# Side-chain swaps in a minibinder against a nicotinamidase-related amidase

The target is a nicotinamidase-related amidase from Actinomycetes, possibly a single domain of the full protein.

Target sequence: MTTALILIDLQEWVVERYAPDGGTAAARAAERARRSFRRSGDLVVHVRHLALDGSDGGPGSATTRFVDEVTVEDGEPVVDKYDRSAFAGTALHDTLRAHAVDDVVLAGLVTEGGIASTAVDALRLGYEVSVLLPAIAANTPEGHRRTLDDLRDRGVTLRA

The site spans helices, loops and a strand, and offers charged side chains, leucines and accessible backbone groups. A 64-residue minibinder faces it with its first two helices.

Starting binder: MPKPFEEYSEEDKRVLERLVRRLVRARRGEEDPEDAERIARANLKERFGEEGYRFNLKEVMALL

In silico complex, binder last:
């Protein structure tokens, strides 16, 4: 099985607005995972959320950029999304299929939002799905627990 | 199976094969069998609606 790491919404505006307490730590863990995946020759995809209502600071805003803790290297696609799920309205599925990916590992922000929605869509598309627990952060502790319980019940593997 | 496996879409086949892998892991003791069956049933219902109840899990496992 071919695996990809999907780094979701590790952006300045997302950390500031939705994950101020845990987002930076999650980004550091995500960067460690990125390096590990690249050493293994596995695909890494970066997902960037662009808010249509301007809450991300607007087009071209510095706050839409990925946080300094995360590197984007050549050979690591960047996917822009406008909806909660990284699959909705994007080329993510086509990209993963072009690399023969059957197994996705999710990291990034936030547990209740982009992580959950992307995990559910990935399951519906037939992927094996894991969430890398050290590399995610939630808006609230309660939302984190409830969401992870739901994802586990749907068949998502929670990885330490 | 409600219909022959080869008549399902590629995405449907991928979901069914993932469910097979889960049920196999549970048989090997890598997951709780009751949880694996519950998850498989929930996935079948979500994917196939009322038709999901027509899947026999032994037949699904035979898709390997």
């Amino acid at each position: 099985m071919t695996t990809a790491l999907i780094l979701i919404d590790l952006q300045e505006w997302v950390v500031e607005r939705y994950a101020p307490d845990g987002g930076t730590a999650a980004a550091r863990a995500a960067e460690r995972a990125r390096r590990s995946f690249r050493r293994s020759g596995d695909l890494v995809v970066h997902v960037r959320h662009l808010a249509l209502d301007g809450s991300d600071g607007g087009p071209g805003s510095a706050t839409t950029r990925f946080v300094d803790e995360v590197t984007v290297e050549d050979g690591e696609p960047v996917v822009d999304k406008y909806d909660r799920s990284a699959f909705a309205g994007t080329a993510l599925h086509d990209t993963l299929r072009a690399h023969a990916v059957d197994d996705v590992v999710l990291a990034g922000l936030v547990t209740e939002g982009g992580i959950a929605s992307t995990a559910v869509d990935a399951l519906r598309l037939g992927y094996e799905v894991s969430v890398l627990l050290p590399a995610i952060a939630a808006n609230t502790p309660e939302g984190h627990r409830r969401t992870l319980d739901d994802l586990r019940d749907r068949g998502v593997t929670l990885r330490a | 199976m409600p219909k022959p496996f080869e008549e399902y879409s590629e995405e449907d086949k991928r979901v069914l094969e993932r469910l097979v892998r889960r049920l196999v892991r549970a048989r090997r003791g890598e997951e709780d069998p009751e949880d694996a069956e519950r998850i498989a049933r929930a996935n079948l219902k979500e994917r196939f609606g009322e038709e999901g109840y027509r899947f026999n899990l032994k037949e699904v496992m035979a898709l390997l």

All structures and binding effects described here come from calculation, not experiment. Each step makes one or more swaps in the working design, the best binder so far, and is compared with it.

## p.Arg38Tyr

Swapping Arg38 for tyrosine in binder helix 2 is predicted to be strongly deleterious. The arginine forms a salt bridge with target Asp153, which a neutral ring cannot keep. That loss may contribute, but the variant has no reliable pose to inspect.

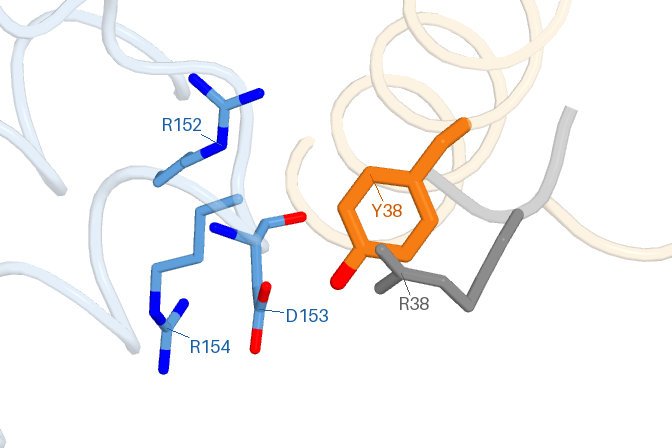
The p.Arg38Tyr swap, with the old side chain in gray, the new one in orange, and target Arg152, Asp153 and Arg154 in blue. Only one of the repeated predictions is pictured each time, with dashes for its possible hydrogen bonds; some don't hold up in repeat predictions, and the text doesn't count them.

## p.Ile39Lys/p.Glu46Trp

Lysine at 39 and tryptophan at 46, both in helix 2, are strongly disfavored by the calculation. Ile39 rests against target Gly155, and Glu46 pairs with target Arg154. The swaps put charge at a packing contact and remove it from an ion pair. Either could explain why the variant cannot be placed with confidence.

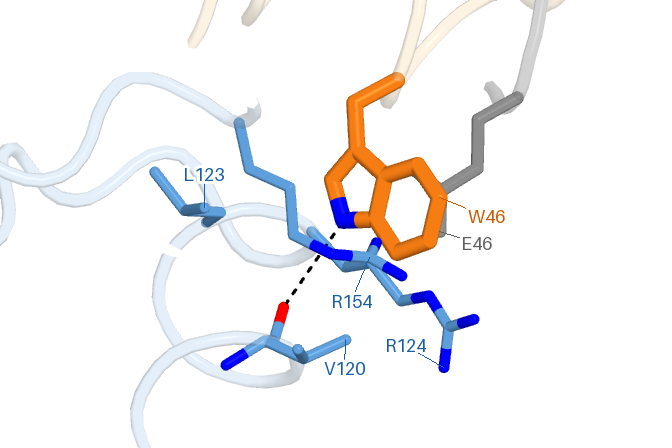
The p.Glu46Trp swap with target Val120, Leu123, Arg124 and Arg154.

## p.Ile39Gln

Glutamine at 39, on its own, is predicted to destabilize the complex greatly, and no dependable pose emerges. Target Gly155 has no side chain, so its backbone probably suits the nonpolar isoleucine better than a flexible, polar amide.

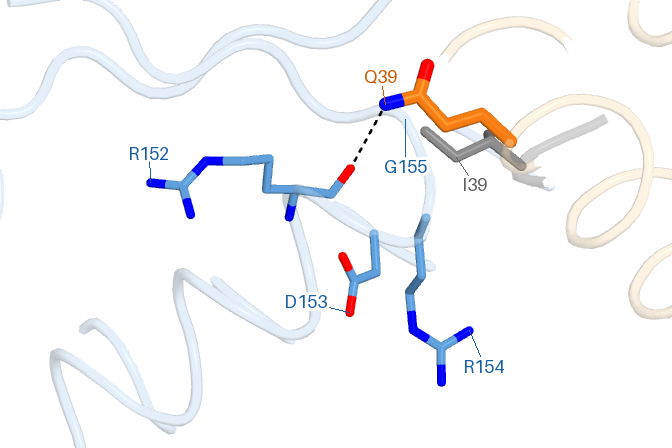
The p.Ile39Gln swap with target Arg152 through Gly155.

## p.Arg14Tyr/p.Val15Leu/p.Arg18Tyr

In helix 1, tyrosines at 14 and 18 with leucine at 15 are heavily disfavored by the calculation. Arg14 forms a salt bridge with target Asp102 and a hydrogen bond to the backbone of target Leu125. Arg18 bonds to the target backbone at Leu123 and Tyr127, while Val15 only grazes the surface. The new pose is uncertain, but losing the arginines' hydrogen-bond donors is a plausible cause.

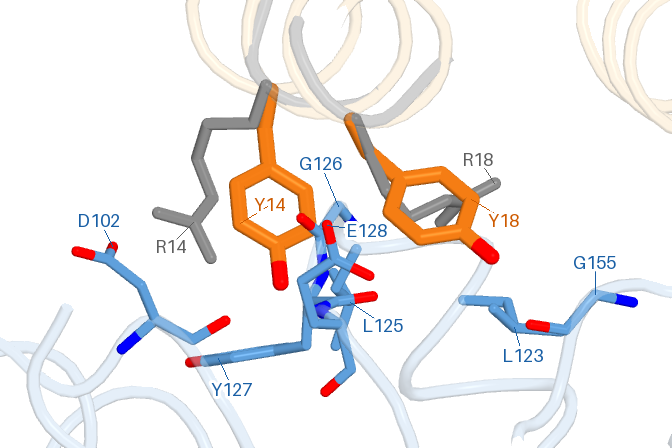
The p.Arg14Tyr and p.Arg18Tyr swaps overlaid on the earlier pose, with target Asp102, Leu123, Leu125 and Tyr127.

## p.Glu11Phe/p.Arg38Tyr

Combining phenylalanine at 11 in helix 1 with tyrosine at 38 is predicted to be highly deleterious. Glu11 lies against target Leu125, where a nonpolar ring might seem suitable. However, the bridge from Arg38 to target Asp153 is again removed, and phenylalanine does not restore a credible pose.

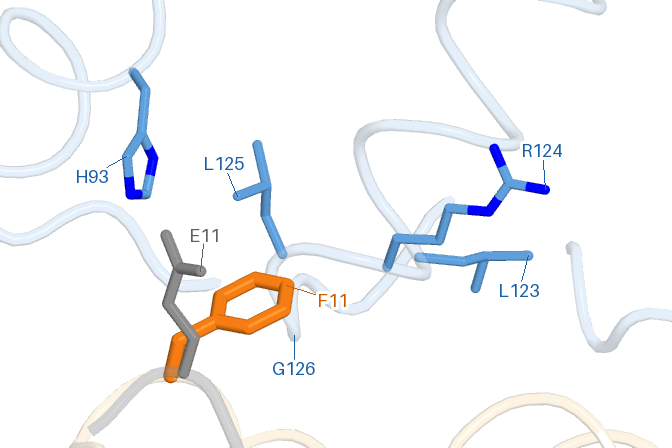
The p.Glu11Phe swap overlaid on the earlier pose, with target His93, Arg124 and Leu125.

## p.Glu11Arg/p.Arg21Lys/p.Arg22Val

The calculation strongly disfavors arginine at 11, lysine at 21 and valine at 22 together. Along helix 1, Glu11 touches target Leu125, Arg21 touches target Met1 and pairs with target Glu128, and Arg22 bonds to the backbone of target Gly155. Lysine retains the charge, whereas valine's side chain cannot donate a hydrogen bond. With the pose unresolved, no single swap can be blamed.

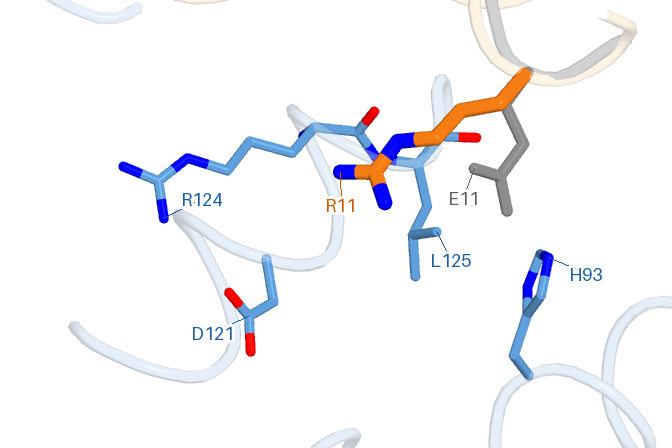
The p.Glu11Arg swap overlaid on the earlier pose, with target His93, Asp121, Arg124 and Leu125.

## p.Arg21Pro/p.Arg47Gln

Proline at 21 with glutamine at 47 is predicted to destabilize the complex severely. Arg47, in helix 2, bonds to the backbone of target Arg124, but the variant's contacts cannot be assigned. Proline removes the charge that pairs Arg21 with target Glu128 and, lacking a backbone NH, may also distort helix 1. The starting binder remains the working design.

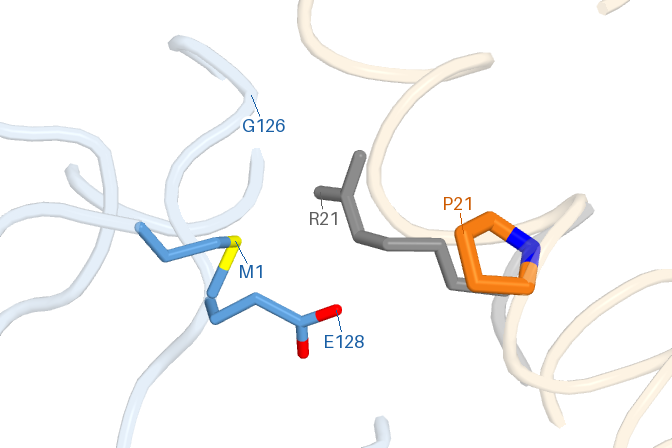
The p.Arg21Pro swap overlaid on the earlier pose, with target Met1, Gly126 and Glu128.

## p.Val20Ala/p.Ala42Tyr/p.Glu51Ala

Alanines at 20 and 51 with tyrosine at 42 are predicted to be strongly beneficial. In helix 2, Ala42 has no persistent target contact, whereas Tyr42 packs against target Arg154, a residue well suited to an aromatic partner. Positions 20 in helix 1 and 51 in helix 3 make no lasting contact before or after. The new packing may help, although effects of the alanines on the fold cannot be separated from it. All three swaps are carried forward.

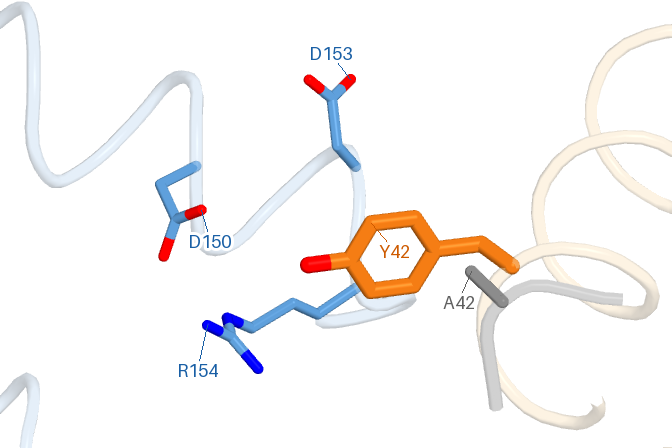
The p.Ala42Tyr swap with target Asp150, Asp153 and Arg154.

## p.Arg47Gln

Glutamine at 47, now without the proline, is strongly favored by the calculation and joins the working design. It keeps the hydrogen bond to the backbone of target Arg124 and adds packing against that residue. A neutral donor probably sits more comfortably beside an arginine than another positive charge does. Two starting contacts also return: Glu11 against target Leu125, and the salt bridge from Glu46 to target Arg154.

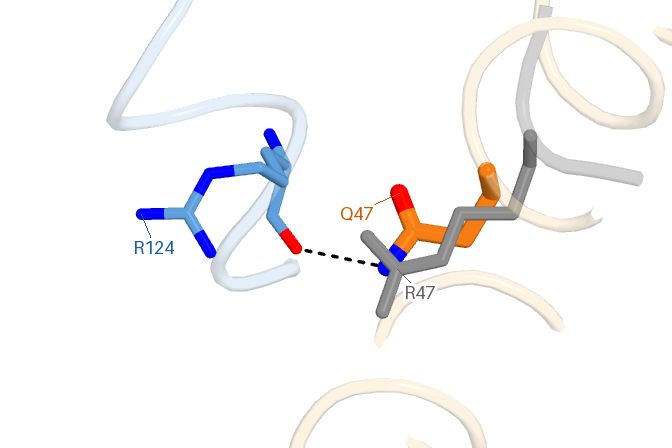
The p.Arg47Gln swap with target Arg124.

## p.Arg22Phe

Replacing Arg22 with phenylalanine is predicted to be very deleterious. The arginine both lies against target Gly155 and bonds to its backbone. The ring offers bulk without a donor and yields no trustworthy pose, suggesting that the hydrogen bond matters.

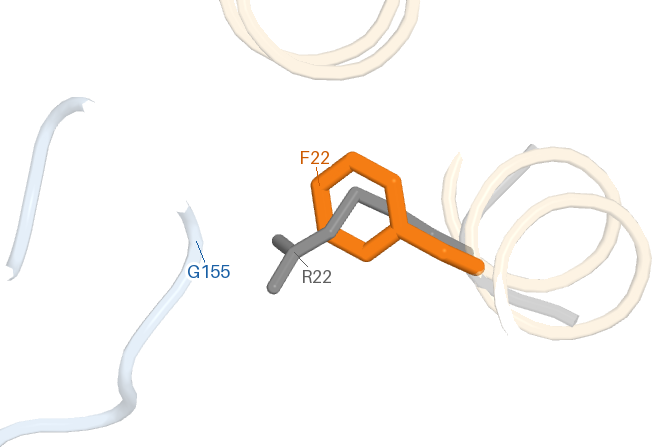
The p.Arg22Phe swap overlaid on the earlier pose, with target Gly155.

## p.Arg14His/p.Ile39Tyr

Histidine at 14 with tyrosine at 39 is sharply disfavored by the calculation. Shorter and mostly neutral, histidine is unlikely to reproduce the bridge from Arg14 to target Asp102, and tyrosine may crowd the spot where Ile39 meets target Gly155. Both explanations are tentative because the binding mode is unresolved.

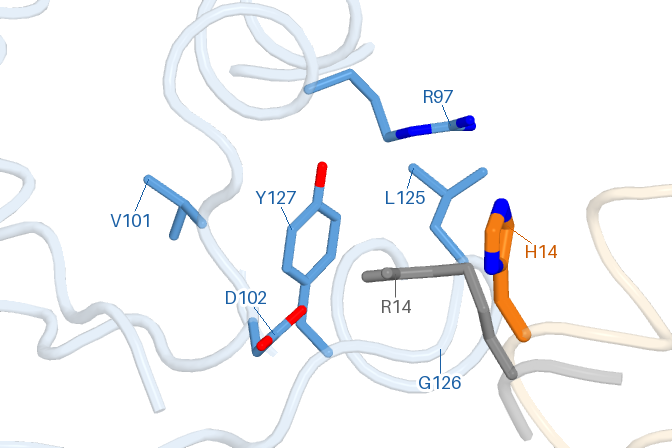
The p.Arg14His swap with target Arg97, Asp102, Leu125 and Gly126.

## p.Ile39Val

Valine at 39 is predicted to be deleterious, though less severely than the earlier variants involving this position. It still packs against target Gly155, so the contacts do not explain the decline. Being one carbon smaller, it may fit less snugly. Isoleucine stays.

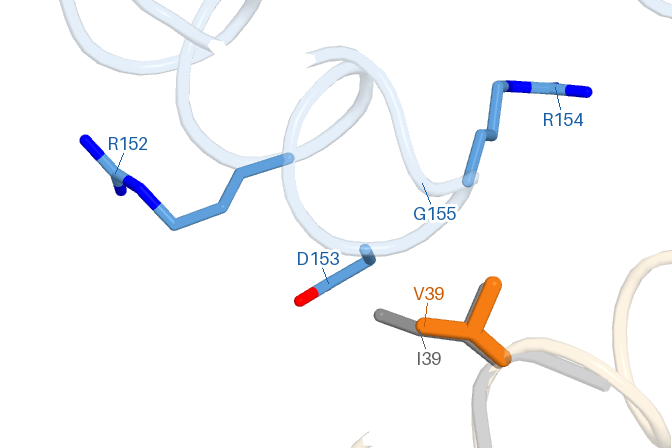
The p.Ile39Val swap with target Arg152 through Gly155.

## p.Glu11Ser/p.Asp35Arg

Serine at 11 with arginine at 35 is predicted to stabilize the complex, and both are kept. Ser11 preserves the contact with target Leu125. In helix 2, Asp35 has no consistent target partner, while Arg35 packs against target Arg152 and bonds to its backbone. These contacts may outweigh the closeness of two positive charges, but neither swap is tested alone.

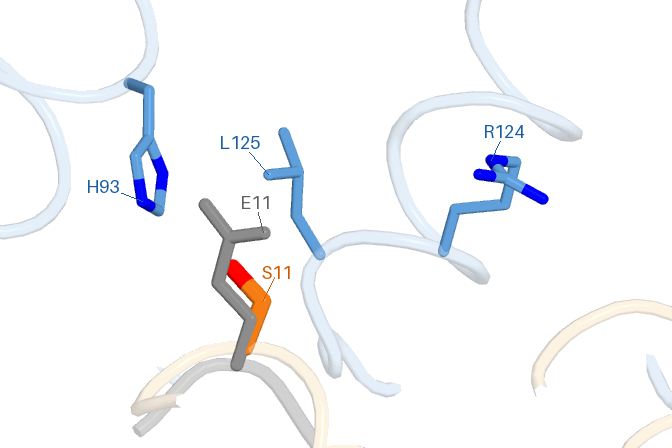
The p.Glu11Ser swap with target His93, Arg124 and Leu125.

## p.Ser11Gln/p.Arg21His/p.Gln47Asp

The calculation strongly disfavors glutamine at 11, histidine at 21 and aspartate at 47, and finds no convincing pose. Gln11 adds length beside target Leu125, and His21 probably forfeits the salt bridge to target Glu128. Asp47 complements the charge of target Arg124 but, unlike glutamine, has no side-chain donor for its backbone. Their separate effects are unknown.

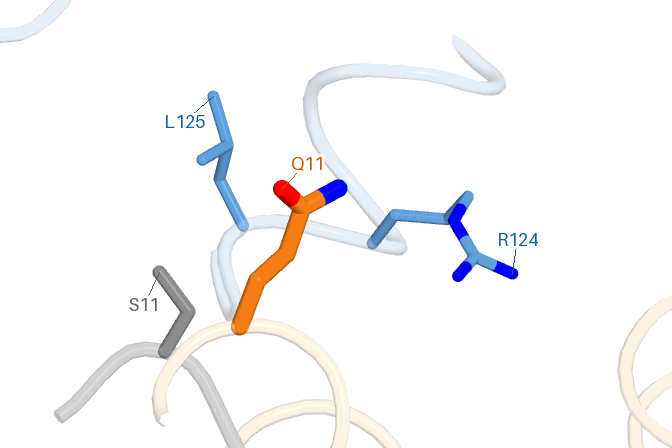
The p.Ser11Gln swap with target Arg124 and Leu125.

## p.Arg25Gln

Swapping Arg25 for glutamine in helix 1 is predicted to destabilize the complex. The salt bridge with target Glu128 disappears, and the shorter, neutral side chain finds no regular partner. Arginine stays, as its charge appears useful even though binder Arg21 engages the same glutamate.

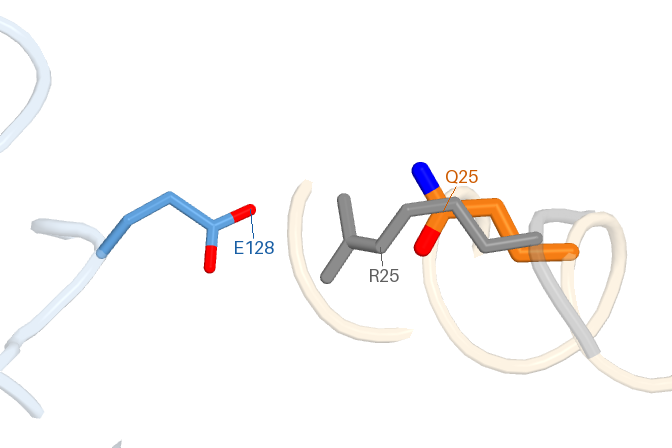
The p.Arg25Gln swap with target Glu128.

## p.Ser11Glu/p.Arg18Met/p.Arg35Asp

Restoring Glu11 and Asp35 while placing methionine at 18 is predicted to be strongly deleterious. Met18 packs against target Leu123, Gly126 and Glu128 but lacks arginine's bonds to the target backbone at Leu123 and Tyr127. Asp35 loses contact with target Arg152, while Glu11 still touches target Leu125. Binder Arg38 gains a salt bridge and a backbone hydrogen bond with target Asp153, apparently too little to compensate. The drop exceeds the earlier gain from Ser11 and Arg35, suggesting that methionine adds its own cost.

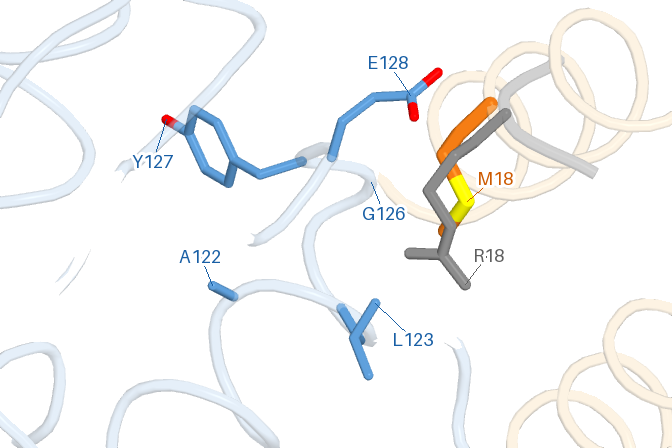
The p.Arg18Met swap with target Leu123, Gly126, Tyr127 and Glu128.

## What the predictions favor at this site

The best design carries p.Glu11Ser/p.Val20Ala/p.Asp35Arg/p.Ala42Tyr/p.Arg47Gln/p.Glu51Ala. The calculation favors it strongly over the start and models its interface with confidence.

Final binder: MPKPFEEYSESDKRVLERLARRLVRARRGEEDPERAERIARYNLKEQFGEAGYRFNLKEVMALL

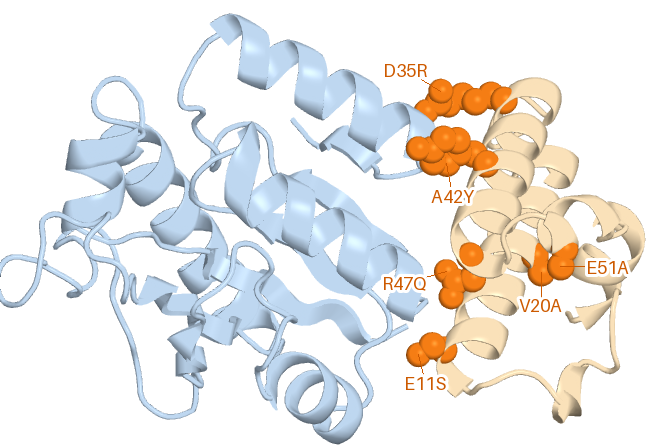
The final complex, with the target in pale blue, the binder in pale orange, and side chains that differ from the start as orange spheres.

On binder helix 1, the predictions favor long, positively charged hydrogen-bond donors. Arg14 pairs with target Asp102, and Arg21 and Arg25 with target Glu128. Arg14, Arg18 and Arg22 bond to the target backbone, while Ser11 and Val15 add packing against target Leu125 and Arg124, respectively.

On helix 2, they favor isoleucine at 39 against target Gly155 and neutral glutamine at 47 beside target Arg124. Target Arg154 is engaged by packing and a hydrogen bond from Tyr42, a backbone hydrogen bond from Asn43, and a salt bridge from Glu46. Arg35 reaches the backbone of target Arg152, although its support, like that for Ser11 and Tyr42, comes only from combined swaps.

The predictions argue against replacing the helix 1 interface arginines with nonpolar, aromatic or shorter neutral residues, and against a polar or smaller residue at 39. Tyrosine at 38 is disfavored in the starting binder, and proline in helix 1 is a likely liability. Overall, they favor side chains that can hydrogen-bond to this target's backbone as well as pack against it.